The target is a bacterial antibiotic biosynthesis monooxygenase, or possibly one domain of it. The site spans helices, strands and adjoining loops.

Target sequence: MYTLIARWTIKEDCAPQACTALRQLARAVRKNEPDTLLYLIHLPDPKGLSLPTQSPLVVTFFEVYRNKAAFLAHLNGKIFQAFVARHRDLFLTTTATGDDGKPVVSPFVLVDALRREAGYVRRAAATG

The binder is an antibody Fv, starting from: VH: QVQLVQSGAEVKKPGSSVKVSCKASGGTFNKLNISWVRQAPGQGLEWMGGINTFFDVINYAQKFQGRVTITADESTSTAYMELSSLRSEDTAVYYCARARLTYIKIDRTLRVWGQGTLVTVSS VL: AIRMTQSPSSVSASVGDRVTITCRASQGDPDRSAWYQQKPGRAPKLLISTGFTRASGVPSRFSGGGSGRGFTLTISSLQLEDFATYYCQQWNVFLSTFGQGTKVEIK

Predicted starting complex, target first:
């Protein structure tokens, strides 16, 4: 299993468009990527507990892949790459220096690969 | 600008191993995306394998699987290629080359090339 | 493994000629392709990258194109400095393969 969390931040005034695009992304991944075992996209609950207070524009992806190869296939696949190409302007970006000294711009703010130390998933909760 | 500087030419006997180094300088990341490509005299380019230290991925061409080992030391920005069980057919110039390093995809376009390392295998 | 066929293996041409070099991949993705120039005694140099984009500093007479399993390098008006060997490359997320090379020689 290959597990990761990613966090992106939606630009101000872009939330309706970004959420529509994110729902479409999740549906396309579910339909077309059987080795992406879990692909959950969350926004903060405006009525939920938040400690510390979180921006309502932070999106959290919780992702589980069959293995690292499945993650790389998703990352380099047509669905995710088309999503980034079409919708990157809806999100805040990070910038790194590229091979030629020019900026490389990405919508990823946080990406953490995780090793499960303990825990479980109940099958009944997945169907609800 | 990123530059790649390789270790010097080597003369080796059949059955031995060679380890070529490739030091990247001028970059701002401690992560590497390096491929190794060889060229025998009068022959074309042959991809041997590559390493991407951001995604922690190492891949080898099938022809070299089992004889080639590619490693990296991020603290010195250096990649290594070791070829074992050398034969005379392994006489070639060995290049390292760097592809764009991004965290949104793997790219294998070889944008920056080292100067090459001549490895001669002779009795 | 990506199987590549690059053609022609050589071409004799004059300054000003249009030269087209073709690569055909057996099962590759043509959008993940590149072209390199190599002069004797030198390391290869990137000419055309992913999406048929010219690399920095490459003259506009060099262009890439393709559809399906084939992709091309075209030199619209050959110059003296263009007599060299040219290699195509195609890759996927795991592997890379070069074509056999095309030597462009003065006629």
């Amino acid at each position: 299993m290959y597990t990761l969390i990613a966090r992106w931040t939606i630009k101000e005034d872009c939330a309706p468009q970004a959420c529509t695009a994110l729902r479409q992304l999740a549906r396309a991944v579910r339909k077309n990527e059987p080795d992406t075992l879990l692909y959950l996209i969350h926004l903060p609950d405006p009525k939920g507990l938040s400690l510390p207070t979180q921006s309502p524009l932070v999106v959290t992806f919780f992702e589980v892949y069959r293995n690292k190869a499945a993650f790389l296939a998703h990352l380099n696949g047509k669905i995710f790459q088309a999503f980034v190409a079409r919708h990157r302007d809806l999100f805040l970006t990070t910038t790194a220096t590229g091979d030629d000294g020019k900026p490389v711009v990405s919508p990823f703010v946080l990406v953490d690969a995780l090793r499960r130390e303990a825990g479980y998933v109940r099958r009944a909760a997945a169907t609800g | 600008q990123v530059q790649l500087v390789q270790s010097g030419a080597e003369v080796k006997k059949p059955g031995s191993s060679v380890k070529v180094s490739c030091k990247a300088s001028g970059g701002t990341f401690n992560k590497l995306n390096i491929s190794w490509v060889r060229q025998a005299p009068g022959q074309g380019l042959e991809w041997m394998g590559g390493i991407n230290t951001f995604f922690d991925v190492i891949n080898y061409a099938q022809k070299f699987q089992g004889r080639v080992t590619i490693t990296a030391d991020e603290s010195t920005s250096t990649a290594y290629m070791e070829l074992s069980s050398l034969r005379s057919e392994d006489t070639a110039v060995y290049y390292c080359a760097r592809a764009r390093l991004t965290y949104i995809k793997i790219d294998r376009t070889l944008r920056v090339w080292g100067q090459g390392t001549l490895v001669t295998v002779s009795s | 493994a990506i199987r590549m066929t690059q053609s022609p293996s050589s071409v004799s041409a004059s300054v000003g000629d249009r030269v087209t070099i073709t690569c055909r991949a057996s099962q590759g993705d043509p959008d993940r392709s590149a072209w390199y120039q190599q002069k004797p005694g030198r390391a290869p140099k990137l000419l055309i990258s992913t999406g048929f984009t010219r690399a920095s500093g490459v003259p506009s007479r060099f262009s890439g194109g393709g559809s399906g399993r084939g992709f091309t390098l075209t030199i619209s008006s050959l110059q003296l400095e263009d007599f060299a060997t040219y290699y195509c490359q195609q890759w996927n997320v795991f592997l890379s393969t070069f074509g056999q090379g095309t030597k462009v020689e003065i006629k």

Binder residues are marked HC (heavy chain) or LC (light chain), and unmarked residues belong to the target. Numbering is sequential along each chain. Nothing here is measured: all structures and effects on binding are computed predictions.

## Step 1: CDR-H2 and CDR-L3

HC F54I/LC V93P ranks better than the start and becomes the incumbent. The starting Fv has no reliable placement on the target, whereas here LC Pro93 rests against Asn76 on a helix. HC Ile54 makes no lasting contact. Either substitution, or both, could be responsible.

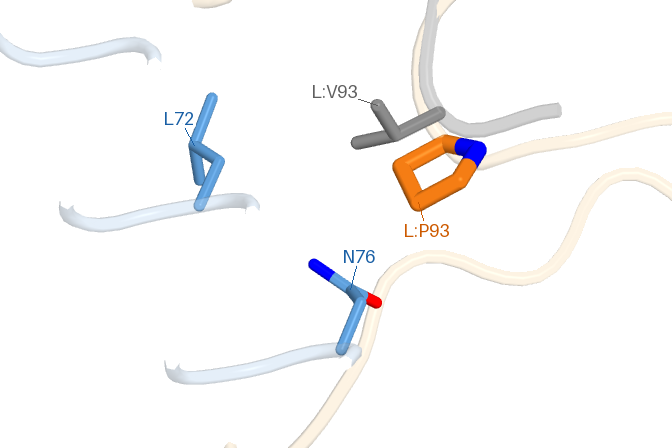
LC V93P beside Leu72 and Asn76, with the old side chain gray, the new one orange and target residues blue. In every panel, a dashed line is a polar contact in that particular model; the text follows the consensus of the predictions, so the two can differ.

## Step 2: HC position 103

HC Y103F, in CDR-H3, is expected to hurt and is dropped. The tyrosine only grazes Leu75 and Phe108, yet removing its hydroxyl leaves the binding mode uncertain. Such light contacts do not explain the loss.

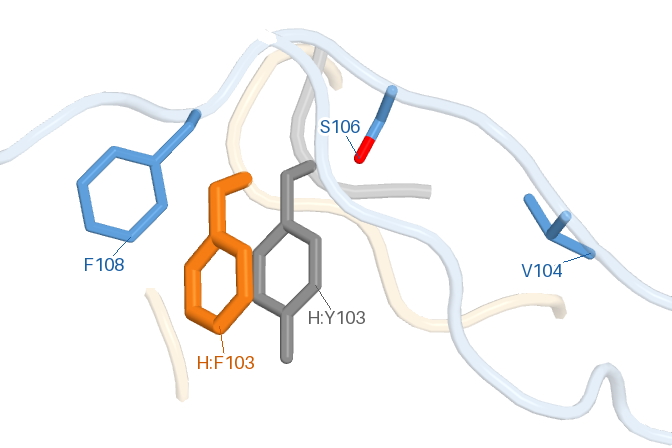
HC Y103F with Val104, Ser106 and Phe108.

## Step 3: HC positions 55 and 106

With HC F55I/I106L, the modelled interface deteriorates sharply. In the incumbent, HC Phe55 of CDR-H2 lies against Leu72 and Leu75 and has a backbone hydrogen bond to Lys68. HC Ile106 of CDR-H3 also touches Leu72, with a backbone hydrogen bond to Asn76. The variant cannot be placed reliably and is discarded. Both replacements are hydrophobic, which suggests that shape matters at one position or both.

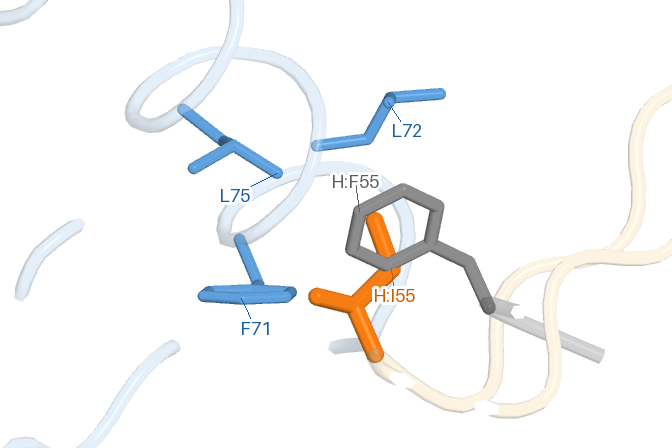
HC F55I near Phe71, Leu72 and Leu75.

## Step 4: HC position 55

HC F55D ranks far worse, so the incumbent stays. No convincing pose emerges. A short, charged aspartate probably cannot cover Leu72 and Leu75 as the ring does, and would be costly to bury against them.

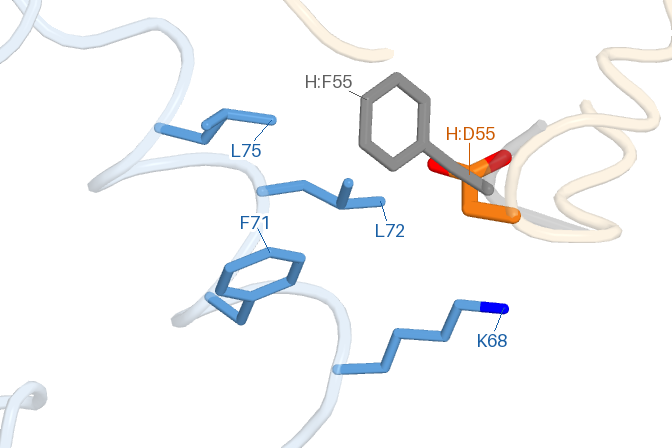
HC F55D laid onto the earlier design's pose, with Lys68, Phe71, Leu72 and Leu75.

## Step 5: HC position 102

HC T102D gives a better predicted binder and is carried forward. Threonine and aspartate both merely brush Val104 from this CDR-H3 position, so the contacts leave the gain unexplained.

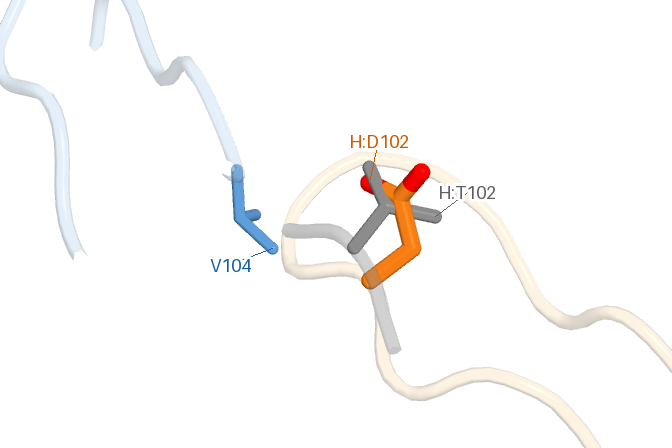
HC T102D next to Val104.

## Step 6: HC position 104

With HC I104Y, the modelled interaction gets much stronger, making this the new incumbent. The isoleucine in CDR-H3 contacts Val84 and Phe108. Tyrosine keeps Val84 and the backbone hydrogen bond to Gln81, and also reaches Trp8, Arg88 and Pro107. Its broad ring and polar tip plausibly suit this mix of aromatic, aliphatic and charged neighbours.

Elsewhere, HC Tyr103 takes up the Phe108 contact and HC Phe55 gains Phe71, while HC Phe55 and HC Ile106 both release Leu72.

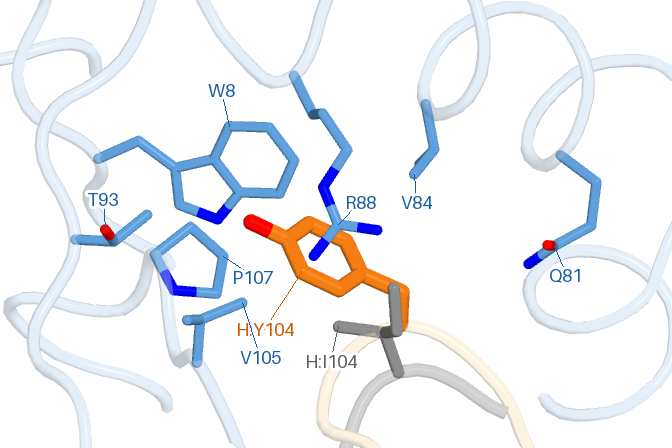
HC I104Y among Trp8, Gln81, Val84, Arg88 and Pro107.

## Step 7: Two phenylalanines

HC F55L/LC F94L is a far poorer predicted binder and is set aside. In the incumbent, HC Phe55 covers Phe71 and Leu75, and LC Phe94 of CDR-L3 covers Ala69 and Leu72. With two leucines the Fv has no dependable pose. Smaller side chains may underfill this helical face, though their separate effects are unknown.

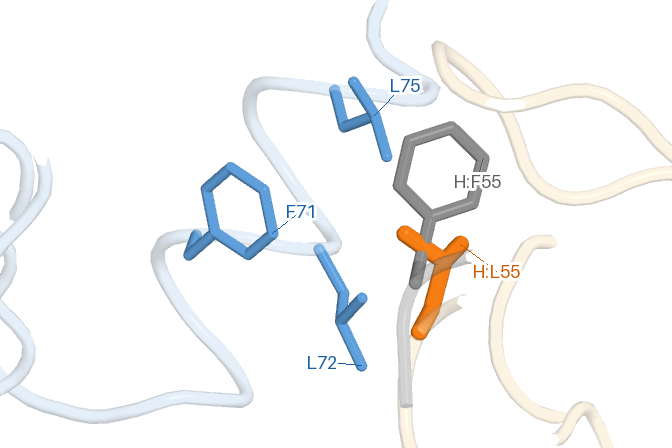
HC F55L with Phe71, Leu72 and Leu75.

## Step 8: CDR-H1 and CDR-L3

HC F29G/LC F94E is expected to hurt badly and is not kept. HC Phe29 sits on Ala96 in a strand, while glycine holds no contact. LC Glu94 only skims Ala69 and loses Leu72. HC Tyr103 also trades Phe108 for Pro107. Lost hydrophobic cover at either patch could account for the decline.

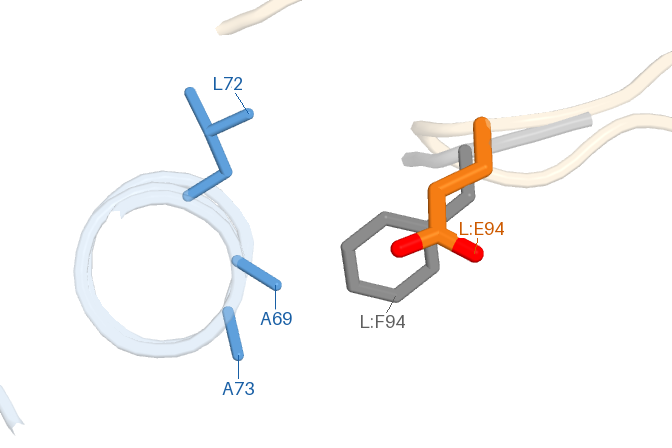
LC F94E near Ala69, Leu72 and Ala73.

## Step 9: HC position 108

HC R108N ranks far worse, leaving the incumbent in place. Neither side chain at this CDR-H3 position steadily touches the target. However, HC Tyr103 loses Val104 and Phe108, while HC Tyr104 gains Ser106. The effect may be indirect, through the conformation of the loop.

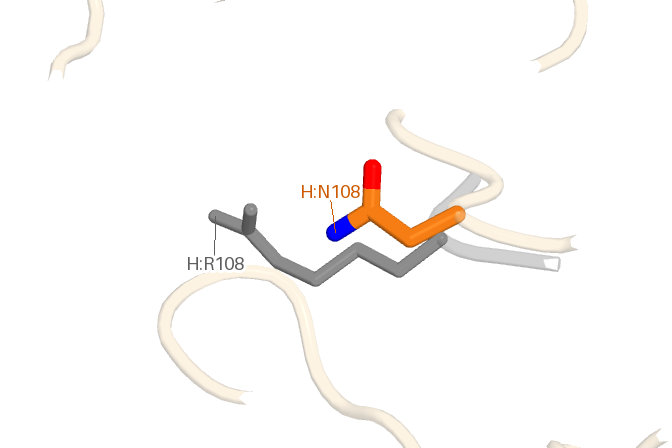
HC R108N, with no target residue close enough to draw.

## Step 10: HC position 104 again

The modelled interaction gets much weaker with HC Y104L, and tyrosine stays. Leucine retains Val84, Pro107 and the backbone bond to Gln81 but misses Trp8 and Arg88. HC Phe55 shifts from Phe71 to Leu72, and HC Tyr103 loses Phe108. Like isoleucine, leucine seems too short to span this patch.

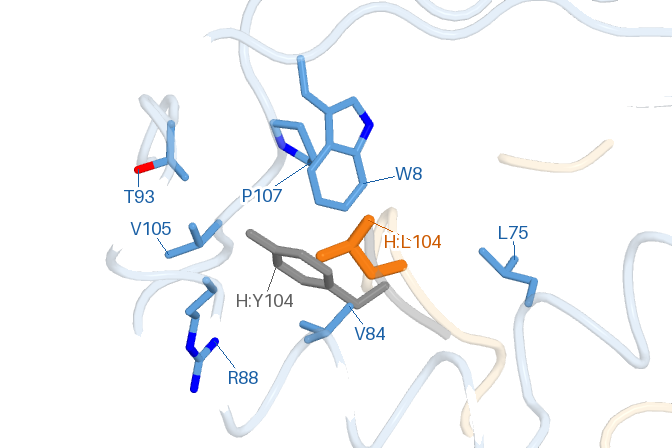
HC Y104L among Trp8, Val84, Arg88 and Pro107.

## Step 11: HC position 98

HC R98Y makes a much poorer predicted binder and is rejected. The CDR-H3 arginine both leans on Asp99 and forms a salt bridge with it. Tyrosine still touches this loop residue but cannot pair with its charge, the likely cause of the drop. A new contact between LC Phe94 and Ala73 does not compensate.

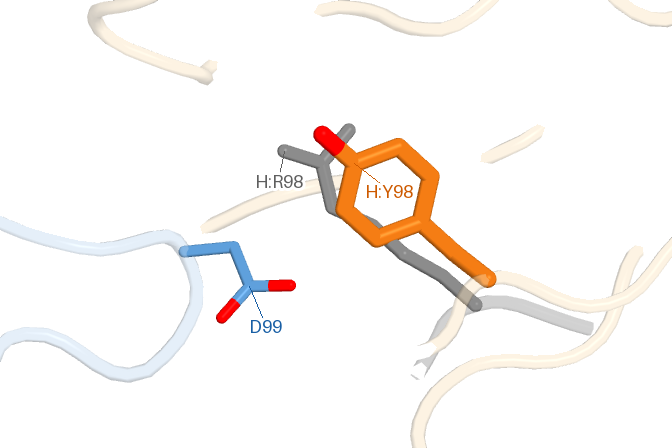
HC R98Y beside Asp99.

## Step 12: HC positions 55 and 99

Under HC F55M/A99K the modelled interface deteriorates severely, so neither substitution is kept. The pose becomes uncertain. Flexible methionine may replace the ring poorly against Phe71 and Leu75. HC Ala99 has no regular target contact, but a long, charged lysine there could disturb CDR-H3.

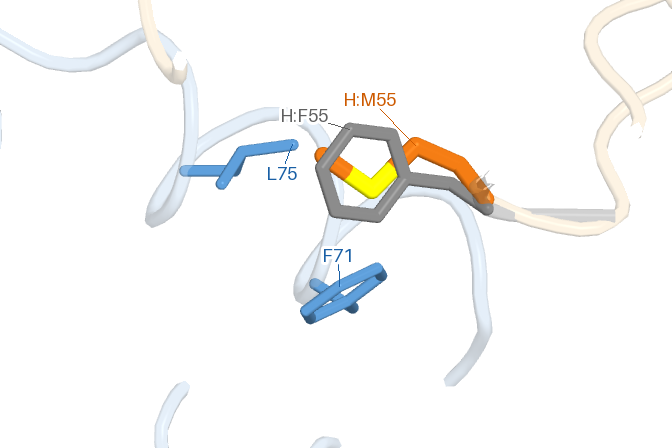
HC F55M laid onto the earlier design's pose, with Phe71 and Leu75.

## Step 13: HC positions 55 and 100

HC F55L/R100E ranks far worse and is dropped. HC Leu55 keeps Leu75 but loses Phe71, while HC Ile106 regains Leu72. In CDR-H3, HC Arg100 forms a salt bridge with Asp100, although it also lies near the like charge of Lys102. Glutamate engages neither. The missing ring, the missing charge pair or both may be to blame.

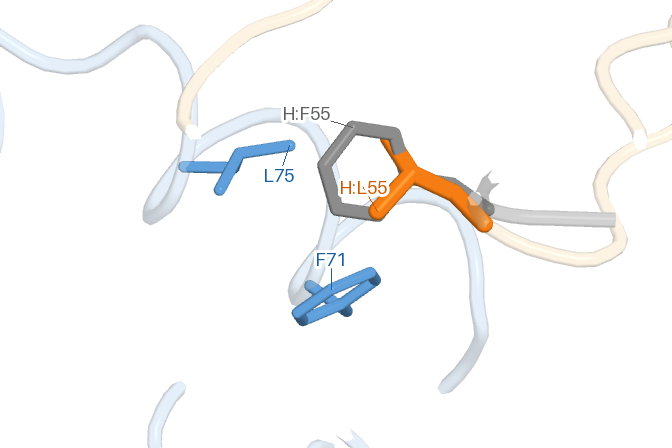
HC F55L beside Phe71 and Leu75.

## Step 14: Two arginines

With HC R108N/LC R32N, the modelled interface improves, and the pair joins the incumbent. LC Arg32 of CDR-L1 hydrogen-bonds to the Asn76 backbone, whereas neither asparagine holds a target contact. HC Val2, in the framework, and HC Arg98 now touch Asp100, and HC Ile106 returns to Leu72. The HC Arg100 salt bridge to Asp100 disappears, as does the LC Pro93 contact with Asn76.

HC R108N alone ranks far worse against the same incumbent, so LC R32N appears to help in its presence, perhaps by letting the loops resettle. Its effect alone is untested.

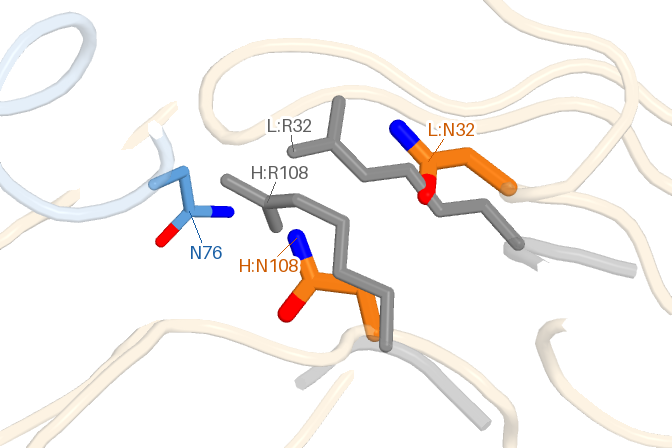
LC R32N and HC R108N, with Asn76.

## Step 15: CDR-H3 and CDR-L3

HC Y103I/LC P93R is expected to hurt greatly, and the incumbent stands. HC Tyr103 spreads over Val104, Ser106 and Phe108, and LC Pro93 now rests on Leu72. The variant finds no trustworthy pose. Isoleucine may cover less of the strand, while arginine removes proline's rigidity and brings charge toward a leucine.

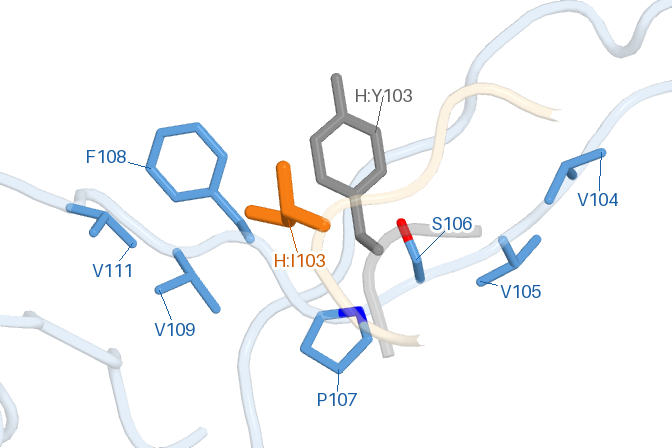
HC Y103I near Val104, Ser106 and Phe108.

## Step 16: HC positions 29 and 105

The modelled interaction gets far weaker with HC F29K/K105H, which is discarded. HC Phe29 covers Ala96, Gly98 and Val104, but lysine hardly reaches Ala96. In CDR-H3, HC His105 keeps the original Gln81 contact and adds Asn76.

HC Val2 and HC Arg98 lose Asp100, and HC Leu101 loses Val104, although HC Tyr104 gains Ser106 and LC Pro93 gains Asn76. The losses cluster on the strands and acidic loop, which suggests the missing ring is the cause, without isolating it.

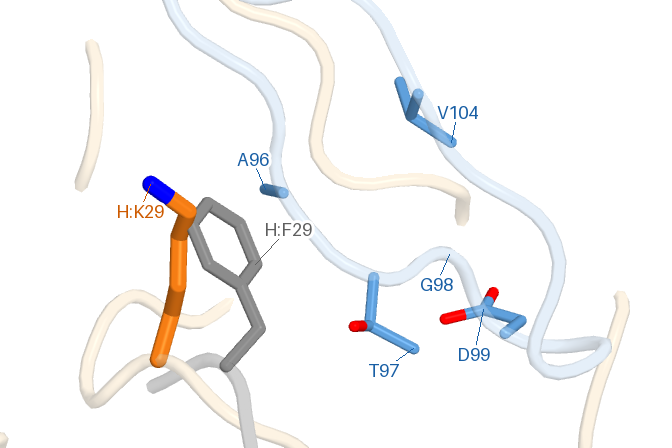
HC F29K with Ala96, Gly98 and Val104.

## Step 17: HC positions 104 and 105

HC Y104I/K105L is a far poorer predicted binder and is not adopted. In the incumbent, HC Tyr104 contacts Trp8, Val84, Arg88, Val105 and Pro107, and HC Lys105 lies along Gln81. The variant has no well-defined placement. This fits the earlier preference for tyrosine, but the share due to HC K105L is unknown.

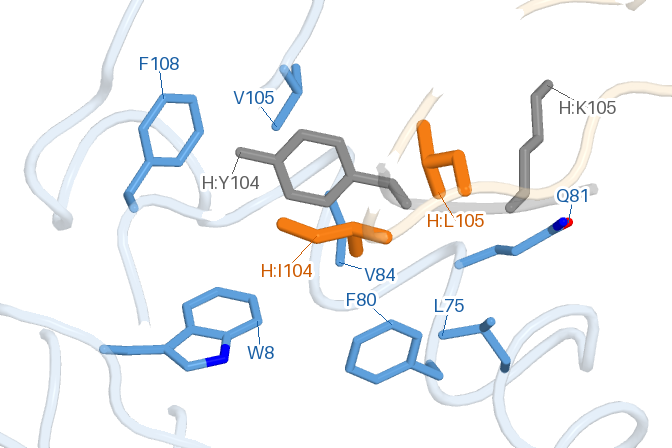
HC Y104I/K105L near Trp8, Gln81, Val84 and Val105.

## The resulting design

The best design is the incumbent from step 14, carrying HC F54I/T102D/I104Y/R108N and LC R32N/V93P. It ranks far better than the start, and its interface is predicted with confidence.

Final sequence: VH: QVQLVQSGAEVKKPGSSVKVSCKASGGTFNKLNISWVRQAPGQGLEWMGGINTIFDVINYAQKFQGRVTITADESTSTAYMELSSLRSEDTAVYYCARARLDYYKIDNTLRVWGQGTLVTVSS VL: AIRMTQSPSSVSASVGDRVTITCRASQGDPDNSAWYQQKPGRAPKLLISTGFTRASGVPSRFSGGGSGRGFTLTISSLQLEDFATYYCQQWNPFLSTFGQGTKVEIK

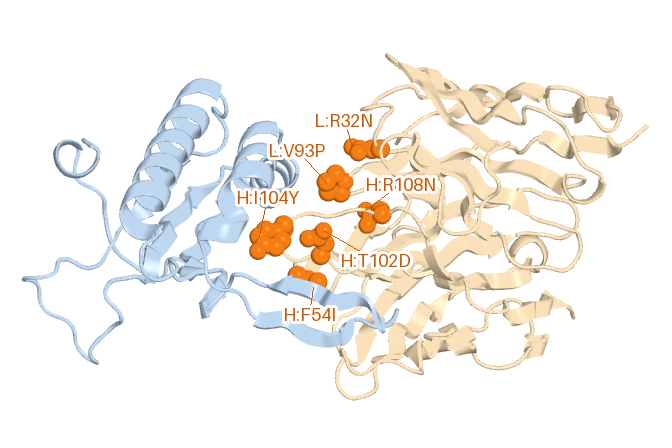
The whole final complex, with the target pale blue, the binder pale orange and side chains that differ from the start as orange spheres.

## What the target wants

The predictions favor aromatic side chains across the site. The clearest case is HC Tyr104, which reaches Trp8 and Arg88 where isoleucine and leucine fall short. HC Tyr103 covers Val104, Ser106 and Phe108, and even phenylalanine ranks worse there. On the helical face, HC Phe55 and LC Phe94 are favored, flanked by HC Val57, HC Ile106 and LC Pro93 around Leu72. HC Phe29 covers the patch at Ala96. Evidence for these three phenylalanines comes mostly from paired substitutions.

At the acidic loop, the predictions favor a positive HC Arg98 against Asp99, while the HC Arg100 salt bridge can be lost in a better-ranked design. They argue against shrinking the rings, putting charge on hydrophobic patches, or taking HC R108N without LC R32N.